Computed effects of nanobody substitutions on binding to a DUF4258 domain-containing protein

The target is a DUF4258 domain-containing protein from Rhodospirillaceae, and the binder is a nanobody; residues are numbered sequentially along each chain shown.

Target sequence: MARRNVPTPIFPAHTKRLHALVSAHDCGFKYTFHALEEMTKADILRNDVEYVLRRATVQKVEQNQFEETWNCVGSDMDERRLEIVVVAYEREIKIKIITAWVRRP
Starting nanobody sequence: QVQLVESGGGLVQAGGSLRLSCAASGSIFNFDLMGWYRQAPGKQRELVAAINSDGELKYADSVKGRFTLSRDNAKNTVYLQMNSLKPEDTAVYYCNVHTNGIYWGQGTQVTVSS

Backbone model:
């Protein structure tokens, strides 16, 4: 049984926009160096990121002085729970991966 | 599918130079990162230098100004020029490529004596 009794926030509008974006035929995926370093540590592949983002829920939205970031949570094909922080460029049909890690159980 | 062959490591005195090479088999199309990691005994593997598909470069703070990453697209090869070597640079250096998978070379030992 999970110990978390408080519902995790869900951003349904952002989740819908995420899925529409990453399902577009020509969606471009860009990875920061930081994201690639974290993916190396956790053995997270490009295909894991794409698989998760198509099925994830947006559970956090933050605005910093430069960009709005979305924390996207979902399971990969090996049932690992991943958290992926992205910036969506919906007009350009592009998504930038800021970081990714395996969530603890 | 991608095989990486490293060369150029060895023993060098502090202040000296080495040039590491990493030749990739086949065409590396649509890569996200090509570069070098290193791991010293008892330490975690760390990124040393990398180039992305846009040609942007990143260096670890500890090597900035001393190491230069370059790429020869015609030879499908990346190079790490290491100048002003310090004993702290002693490690196994690994070539790394991110594409549809994460690929590693076998590692090449760099030993810097004082």
């Amino acid at each position: 049984m999970a110990r978390r009794n408080v519902p995790t926030p869900i951003f349904p509008a952002h989740t819908k926009r995420l899925h529409a974006l990453v399902s577009a035929h020509d969606c471009g995926f860009k990875y920061t160096f930081h994201a690639l370093e974290e993916m190396t540590k956790a053995d997270i592949l490009r295909n894991d990121v794409e698989y998760v983002l198509r099925r994830a829920t947006v559970q956090k939205v933050e605005q910093n002085q430069f960009e709005e970031t979305w924390n996207c949570v979902g399971s990969d094909m090996d049932e690992r729970r991943l958290e992926i922080v992205v910036v969506a460029y919906e007009r350009e049909i592009k998504i930038k991966i800021i970081t990714a890690w395996v969530r603890r159980p | 599918q991608v095989q990486l062959v490293e060369s150029g490591g060895g023993l060098v005195q502090a202040g000296g130079s080495l040039r590491l090479s990493c030749a990739a088999s086949g065409s590396i199309f649509n890569f996200d990162l090509m570069g070098w990691y290193r791991q010293a005994p008892g330490k975690q593997r760390e990124l040393v230098a990398a180039i992305n598909s846009d040609g942007e470069l990143k260096y670890a703070d500890s090597v900035k100004g001393r190491f230069t990453l370059s790429r020869d697209n015609a030879k499908n090869t990346v190079y790490l020029q290491m100048n002003s070597l310090k004993p702290e640079d002693t490690a196994v250096y690994y070539c790394n490529v991110h594409t549809n998978g994460i690929y590693w070379g076998q590692g090449t030992q760099v030993t810097v004596s004082s």

All structures and binding effects described here are computed, not measured, and experiments could give different results.

In step 1, if p.Asp54Phe + p.Asn100Val is introduced into the starting nanobody, binding to the target is predicted to weaken greatly, so the starting design is kept. Asp54, in CDR2, forms a salt bridge with target Lys30. Phe54 still lies against Lys30 but has no charge to pair with it, which probably contributes to the loss. Residue 100, in CDR3, stays at the edge of target Leu45 and Arg46. Binder Leu47 and Trp104 also lose their packing on target Glu37 and Thr40. The two substitutions are not separated.

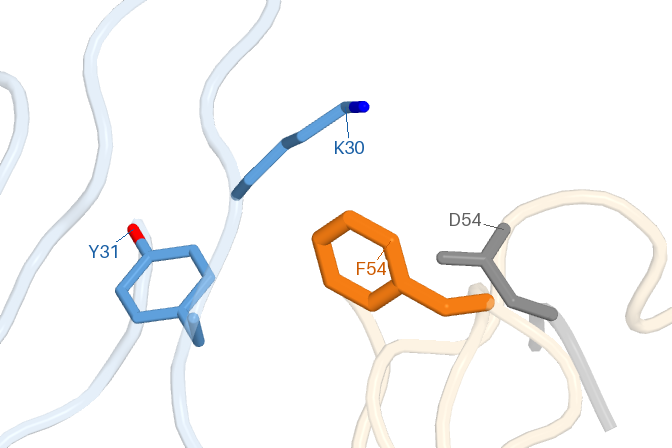
Close-up of p.Asp54Phe, with the old side chain in gray, the new one in orange, and target residues Lys30 and Tyr31 in blue. These views use one predicted model apiece and draw its polar contacts as dashes; only those that persist from model to model count as bonds in the text.

In step 2, the mutant p.Asp54Tyr + p.Thr99Glu + p.Asn100Glu is classified by the prediction as affinity-reducing, and it is not carried forward. Tyr54 packs on target Lys30 where Asp54 made a salt bridge, so the opposite charge is again missing, a likely part of the problem. In CDR3, the backbone of Glu99 gains a hydrogen bond to target Arg46, while Glu100 makes only the slight contacts that Asn100 made. The model does not show how much each substitution matters.

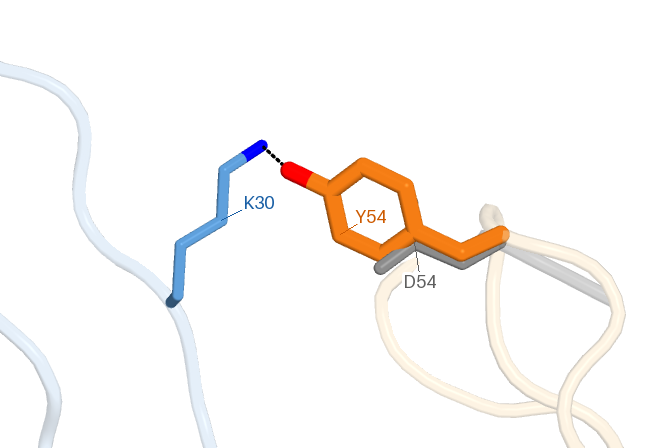
Close-up of p.Asp54Tyr, with target residue Lys30.

In step 3, with p.Leu33Ala, the overall complex seems far more loosely bound in the prediction, and the best design so far remains the starting one. Leu33, in CDR1, packs on target Phe33 and Leu36. With alanine, the model finds no reliable placement for the binder, so no new contacts can be read. Because this substitution is tested alone, the loss belongs to it. Alanine's much smaller side chain probably offers too little nonpolar surface to these two residues.

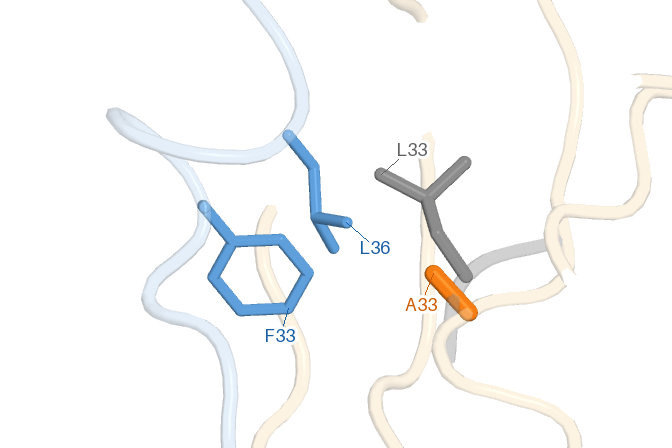
Close-up of p.Leu33Ala, with target residues Phe33 and Leu36.

In step 4, p.Leu57Glu, compared with the best design so far, is predicted to reduce affinity for the target, and Leu57 is retained. This CDR2 residue lies at the margin of the interface, with slight contact to target Phe33 both before and after. Glutamate places a negative charge beside that aromatic ring, which may be less suitable than a nonpolar side chain. Binder Leu47 also loses its packing on target Glu37.

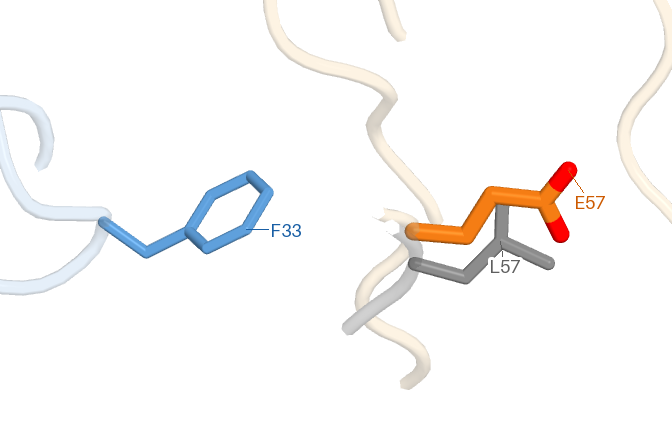
Close-up of p.Leu57Glu, with target residue Phe33.

In step 5, the modelled interaction between the target and the p.Phe29Ser variant benefits, and this substitution is carried forward into a new best design. Residue 29 is in CDR1 and has no steady contact with the target as either phenylalanine or serine. The change replaces a large aromatic side chain with a small polar one, but the contacts do not explain the predicted gain.

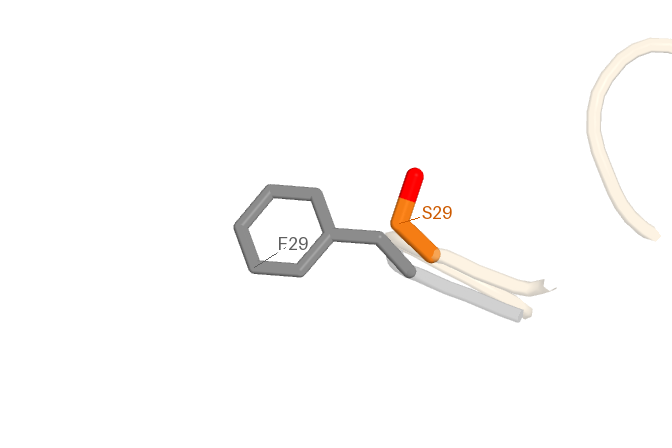
Close-up of p.Phe29Ser, where no target residue is close enough to be drawn.

In step 6, adding p.His98Asn to the binder should make binding much weaker, according to the prediction, so His98 stays. In CDR3, His98 packs on target Leu36 and Thr40 and hydrogen-bonds to Thr40. Asn98 keeps the hydrogen bond but loses the packing, plausibly because it has no ring to cover those residues. Nearby, the backbone of Asn30 loses its hydrogen bond to target Arg46, and Asp32 exchanges packing on Tyr31 for packing on Arg46.

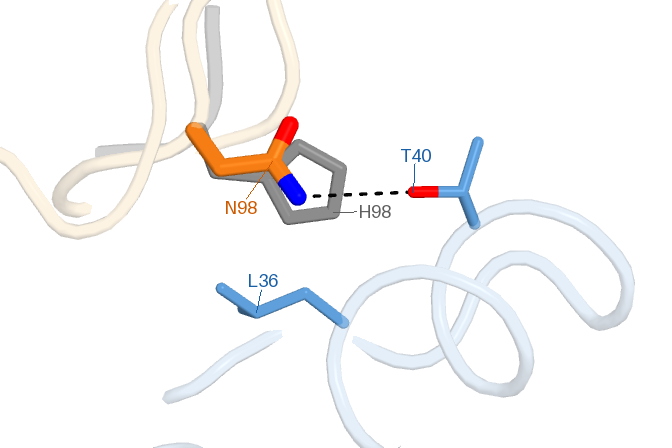
Close-up of p.His98Asn, with target residues Leu36 and Thr40.

In step 7, if p.Asp32Leu + p.His98Asn + p.Ile102Val is introduced into the binder, binding to the target is predicted to improve, and all three substitutions are carried forward. In CDR1, Asp32 packs on target Tyr31 and Leu36 and forms a salt bridge with Arg46; Leu32 gives up the charge pair but packs on all three. In CDR3, the side chain of Asn98 now hydrogen-bonds to the backbone of target Ile44, and Val102 packs on Thr40 and Asp43 where Ile102 packed on Leu45. Glu56 gains a salt bridge with Lys30 and packing on Phe33, the backbone of Phe31 gains a hydrogen bond to Arg46, and Ala50 loses its packing on Phe33. The new network may offset the lost charge pair, but the credit cannot be divided. Asn98 did poorly alone in step 6, so its effect appears to depend on its surroundings.

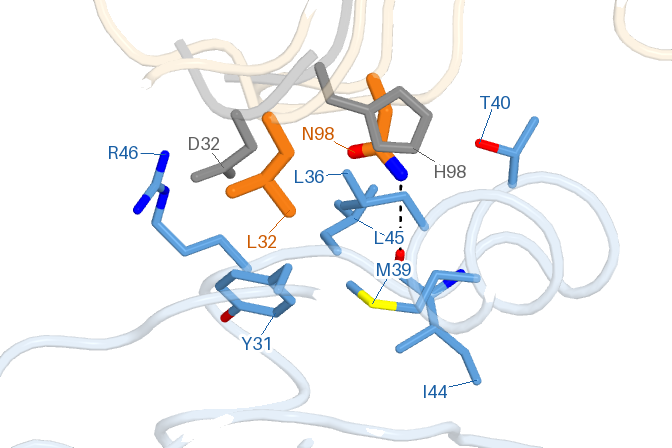
Close-up of p.Asp32Leu and p.His98Asn, with target residues including Tyr31, Leu36, Thr40, Ile44 and Arg46.

In step 8, the mutant p.Leu33Trp + p.Val102Leu is classified by the prediction as strongly affinity-reducing, and neither substitution is kept. Leu33 packs on target Phe33 and Leu36, and Val102 on Thr40 and Asp43. The model gives no dependable placement for the variant, so its contacts are unknown. Tryptophan is much bulkier than leucine and may not fit the same space, though the pair leaves the cause unresolved.

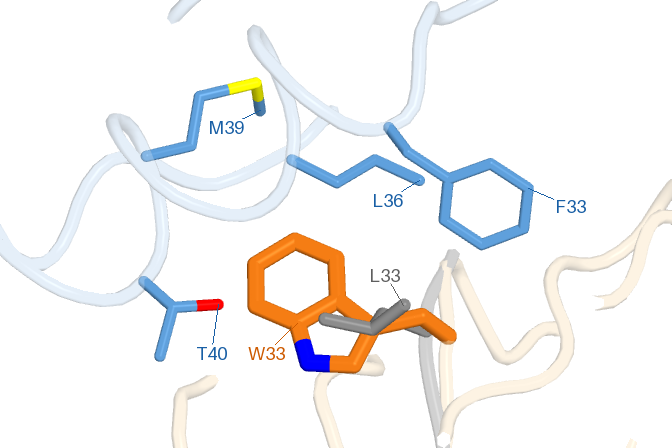
Close-up of p.Leu33Trp, laid onto the earlier design's pose, with target residues Phe33, Leu36, Met39 and Thr40.

In step 9, with p.Leu57Phe + p.Asn98Ser + p.Asn100Gln, the overall complex seems far more loosely bound in the prediction, and the best design so far is unchanged. Phe57 touches target Phe33 as lightly as Leu57 did. Ser98 loses the hydrogen bond to the backbone of Ile44, probably because its side chain is shorter, and only grazes Thr40. Gln100 adds slight contacts with Arg46 and Asn47. Contacts from Phe31 to Arg46, Glu56 to Lys30 and Val102 to Thr40 also disappear, and the three substitutions cannot be ranked by blame.

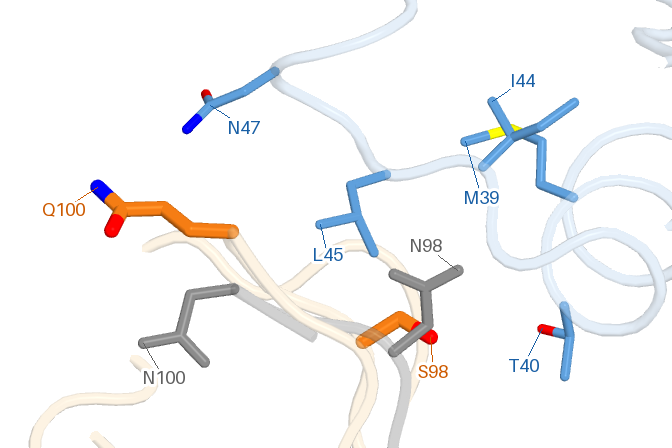
Close-up of p.Asn98Ser and p.Asn100Gln, with target residues Met39, Thr40, Ile44, Leu45 and Asn47.

In step 10, p.Leu32Phe + p.Asn52Asp, compared with the best design so far, is predicted to reduce affinity for the target greatly, and both original residues stay. Leu32 packs on target Tyr31, Leu36 and Arg46, while Asn52, in CDR2, packs on Phe33. No trustworthy pose emerges for the variant. A larger ring at 32 or a new negative charge at 52 could be at fault, but this pair cannot tell them apart.

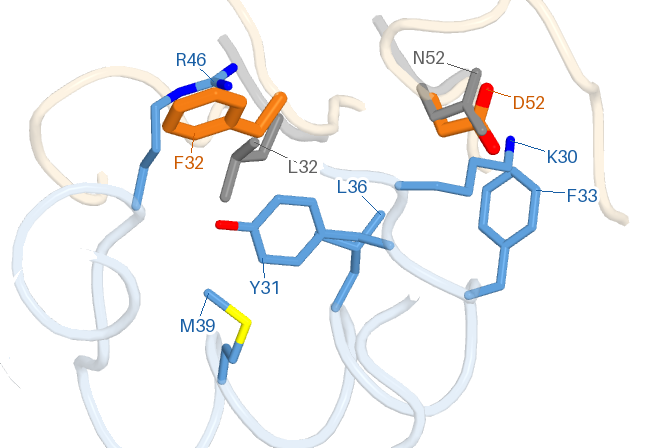
Close-up of p.Leu32Phe and p.Asn52Asp, laid onto the earlier design's pose, with target residues including Tyr31, Phe33, Leu36 and Arg46.

In step 11, the modelled interaction between the target and the p.Phe31Ile variant suffers badly, and Phe31 is retained. This CDR1 residue hydrogen-bonds to target Arg46 through its backbone, whereas Ile31 has no steady contact. The whole pose shifts: Asp54 and Glu56 lose their salt bridges with Lys30, and Leu47 loses its packing on Glu37. New hydrogen bonds from Asn52 to the backbone of Tyr31 and from Asn100 to that of Asn47 do not compensate in the prediction. Losing the aromatic ring may unsettle the binder's placement.

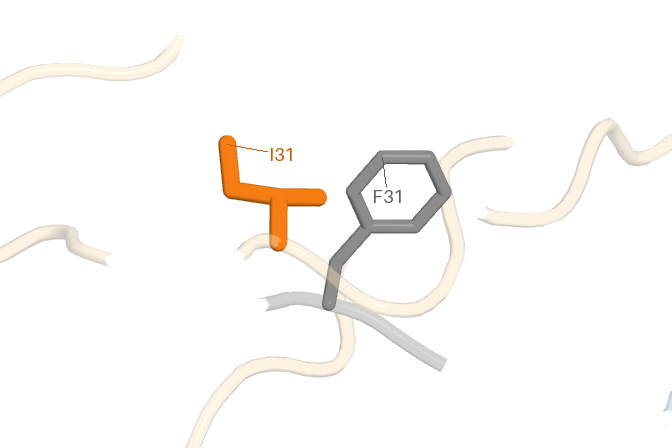
Close-up of p.Phe31Ile, with the old binder laid onto the new pose and no target residue close enough to be drawn.

In step 12, adding p.Met34Leu + p.Ser53Gly to the binder should make binding tighter, according to the prediction, and both substitutions join the best design so far. Residue 34, in CDR1, and residue 53, in CDR2, have no steady target contact before or after. The backbone hydrogen bond from Phe31 to target Arg46 is even lost. The contacts therefore do not account for the gain, nor do they show which substitution matters.

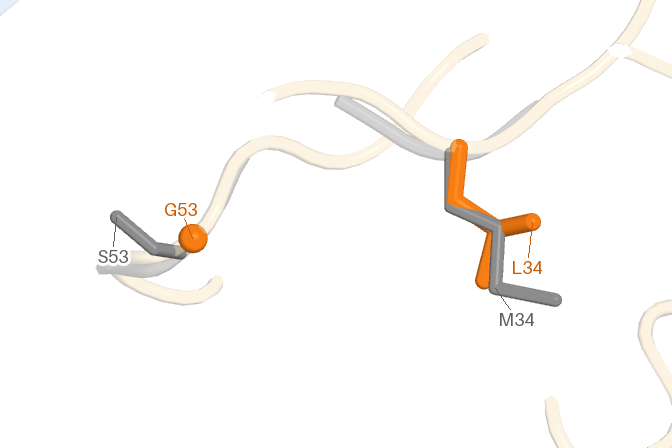
Close-up of p.Ser53Gly and p.Met34Leu, where no target residue is close enough to be drawn.

In step 13, if p.Phe31His + p.Leu33Ile + p.Lys58Arg is introduced into the binder, binding to the target is predicted to weaken greatly, and none of the three is kept. Phe31 now only skims Arg46, Leu33 packs on Phe33 and Leu36, and Lys58, in CDR2, packs on Phe33 and pairs with Glu37. The variant has no reliable pose. Arginine preserves the positive charge and isoleucine the nonpolar character, so simple chemistry does not identify the cause.

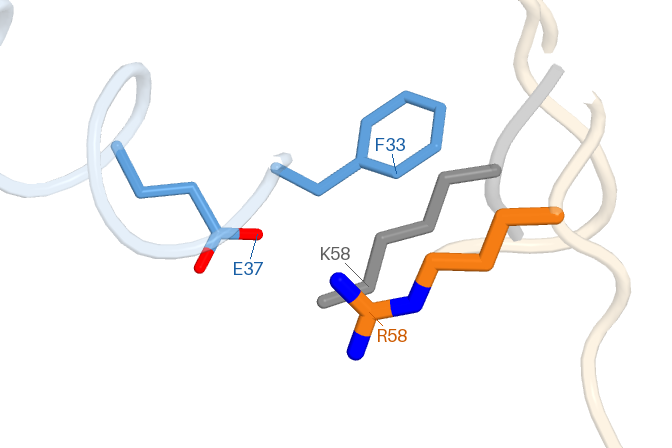
Close-up of p.Lys58Arg, with target residues Phe33 and Glu37.

In step 14, the mutant p.Asn98Ser is classified by the prediction as affinity-reducing, and Asn98 remains. Asn98 hydrogen-bonds through its side chain to the backbone of target Ile44; Ser98 loses that bond and has only slight contact with Thr40. Val102 also loses its packing on Asp43. Here serine is tested alone, and its shorter side chain probably cannot replace asparagine's contact.

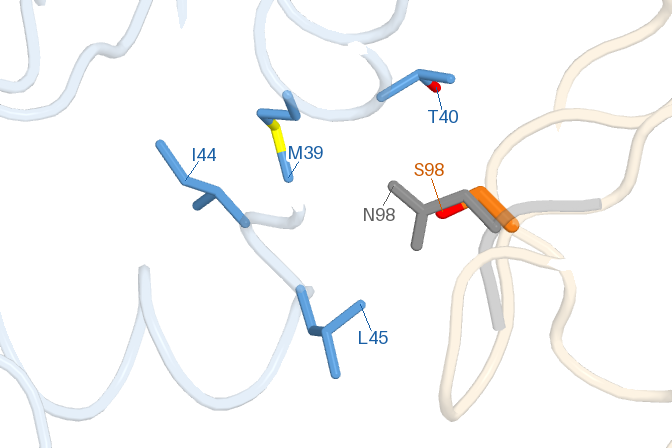
Close-up of p.Asn98Ser, with target residues Met39, Thr40, Ile44 and Leu45.

In step 15, with p.Leu33Lys + p.Asn98Leu, the overall complex seems about as tightly bound in the prediction, and the best design so far is left as it was. Lys33 keeps packing on target Leu36, loses Phe33 and gains a hydrogen bond to Thr40. Leu98 trades the hydrogen bond to Ile44 for packing on Leu36 and Met39. Glu56 loses its packing on Phe33, and Lys58 its salt bridge with Glu37. These gains and losses may roughly cancel, but only the pair is tested.

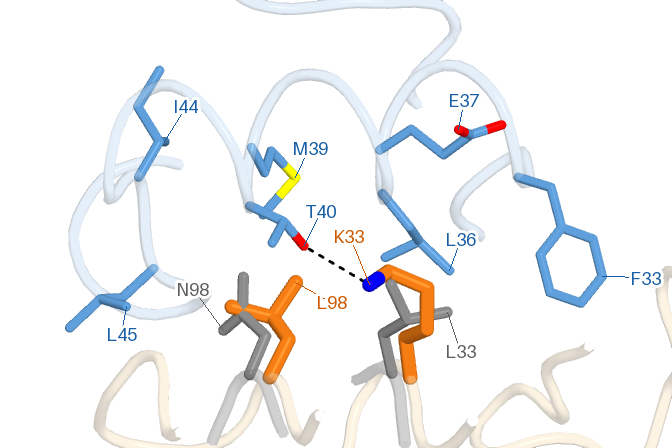
Close-up of p.Asn98Leu and p.Leu33Lys, with target residues including Phe33, Leu36, Met39, Thr40 and Ile44.

In step 16, p.Asn30Ile + p.Thr99His + p.Gly101Ile, compared with the best design so far, is predicted to reduce affinity for the target greatly, and all three are set aside. In CDR1, the backbone of Asn30 hydrogen-bonds to target Arg46; Ile30 has no steady contact. In CDR3, His99 and Ile101 make only marginal contacts, as the original residues did. Asn98 loses its bond to Ile44, Glu56 its packing on Phe33, and Val102 its packing on Thr40. Bulkier side chains may disturb these loops, but no single cause is isolated.

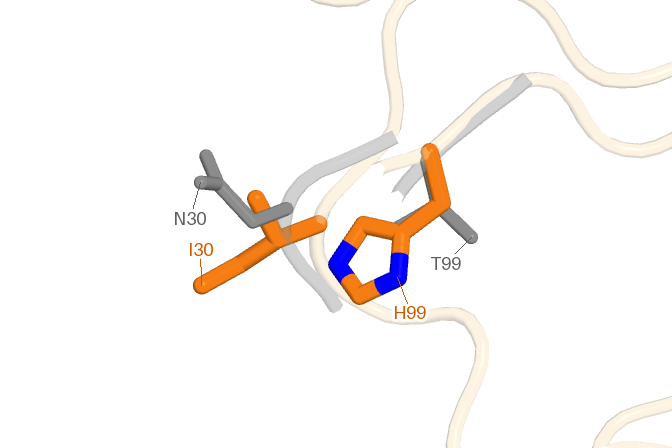
Close-up of p.Asn30Ile and p.Thr99His, with the old binder laid onto the new pose and no target residue close enough to be drawn.

In step 17, the modelled interaction between the target and the p.Leu32Phe + p.Asn98Phe + p.Gly101Leu variant suffers badly, and the best design so far stands. Phe32 keeps Leu36 and Arg46 but loses Tyr31. Phe98 packs on Leu36, Met39 and Leu45 but gives up the hydrogen bond to Ile44, as its side chain is nonpolar. Leu101 still has only slight contact with Leu45. Ala50 gains packing on Phe33, while Asn30 loses Arg46, Glu56 loses Lys30 and Val102 loses Asp43. The added aromatic surface apparently does not repay these losses.

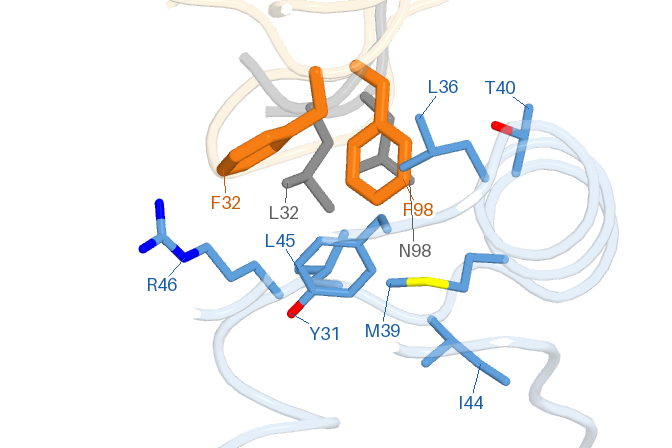
Close-up of p.Asn98Phe and p.Leu32Phe, with target residues including Tyr31, Leu36, Met39, Ile44 and Arg46.

In step 18, adding p.Asn98His to the binder should make binding weaker, according to the prediction, and Asn98 is retained. His98 keeps the hydrogen bond to the backbone of target Ile44 and adds one to Thr40, along with packing on Met39. Yet Glu56 loses its salt bridge with Lys30, and Val102 its packing on Asp43. The larger ring may cost more in neighboring contacts than it gains locally.

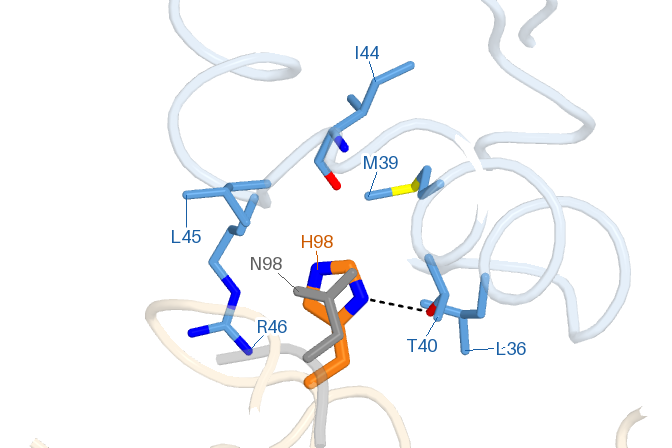
Close-up of p.Asn98His, with target residues including Leu36, Met39, Thr40, Ile44 and Arg46.

The overall best is the design from step 12, which carries p.Phe29Ser, p.Asp32Leu, p.Met34Leu, p.Ser53Gly, p.His98Asn and p.Ile102Val. It is predicted to bind far better than the starting nanobody.

Final nanobody sequence: QVQLVESGGGLVQAGGSLRLSCAASGSISNFLLLGWYRQAPGKQRELVAAINGDGELKYADSVKGRFTLSRDNAKNTVYLQMNSLKPEDTAVYYCNVNTNGVYWGQGTQVTVSS

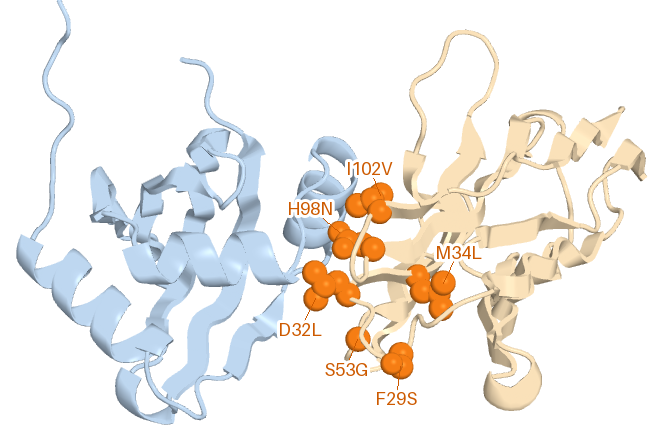
The whole final complex, with the target in pale blue, the binder in pale orange, and the side chains that differ from the start as orange spheres.

Taken together, the predictions favor a binder that combines a nonpolar CDR1 center with charged CDR2 residues and a well-fitted CDR3. At position 33, leucine covers target Phe33 and Leu36; alanine alone is strongly disfavored, while lysine is tolerated only in a pair with Leu98. Leucine at 32 suits Tyr31, Leu36 and the Arg46 side chain, and phenylalanine there appears only in failing combinations. Phe31 is best left aromatic, as isoleucine alone disrupts the pose.

In CDR2, acidic residues at 54 and 56 face target Lys30, and a basic residue at 58 faces Glu37. Aromatic replacements at 54 are best avoided, although both were tested alongside other changes. Position 57 favors leucine over glutamate. In CDR3, asparagine at 98 suits the Ile44 backbone once Leu32 and Val102 are present; serine and histidine are each predicted to be worse there, yet asparagine alone was unfavorable in the earlier setting. Val102 packs on Thr40 and Asp43, but its own contribution is not isolated. Leu47 and Trp104 support the edge of the interface through Glu37 and Thr40 and were never varied. Finally, the gains at 29 and at 34 with 53 show that positions without steady target contact can also matter in the predictions, for reasons the contacts do not reveal.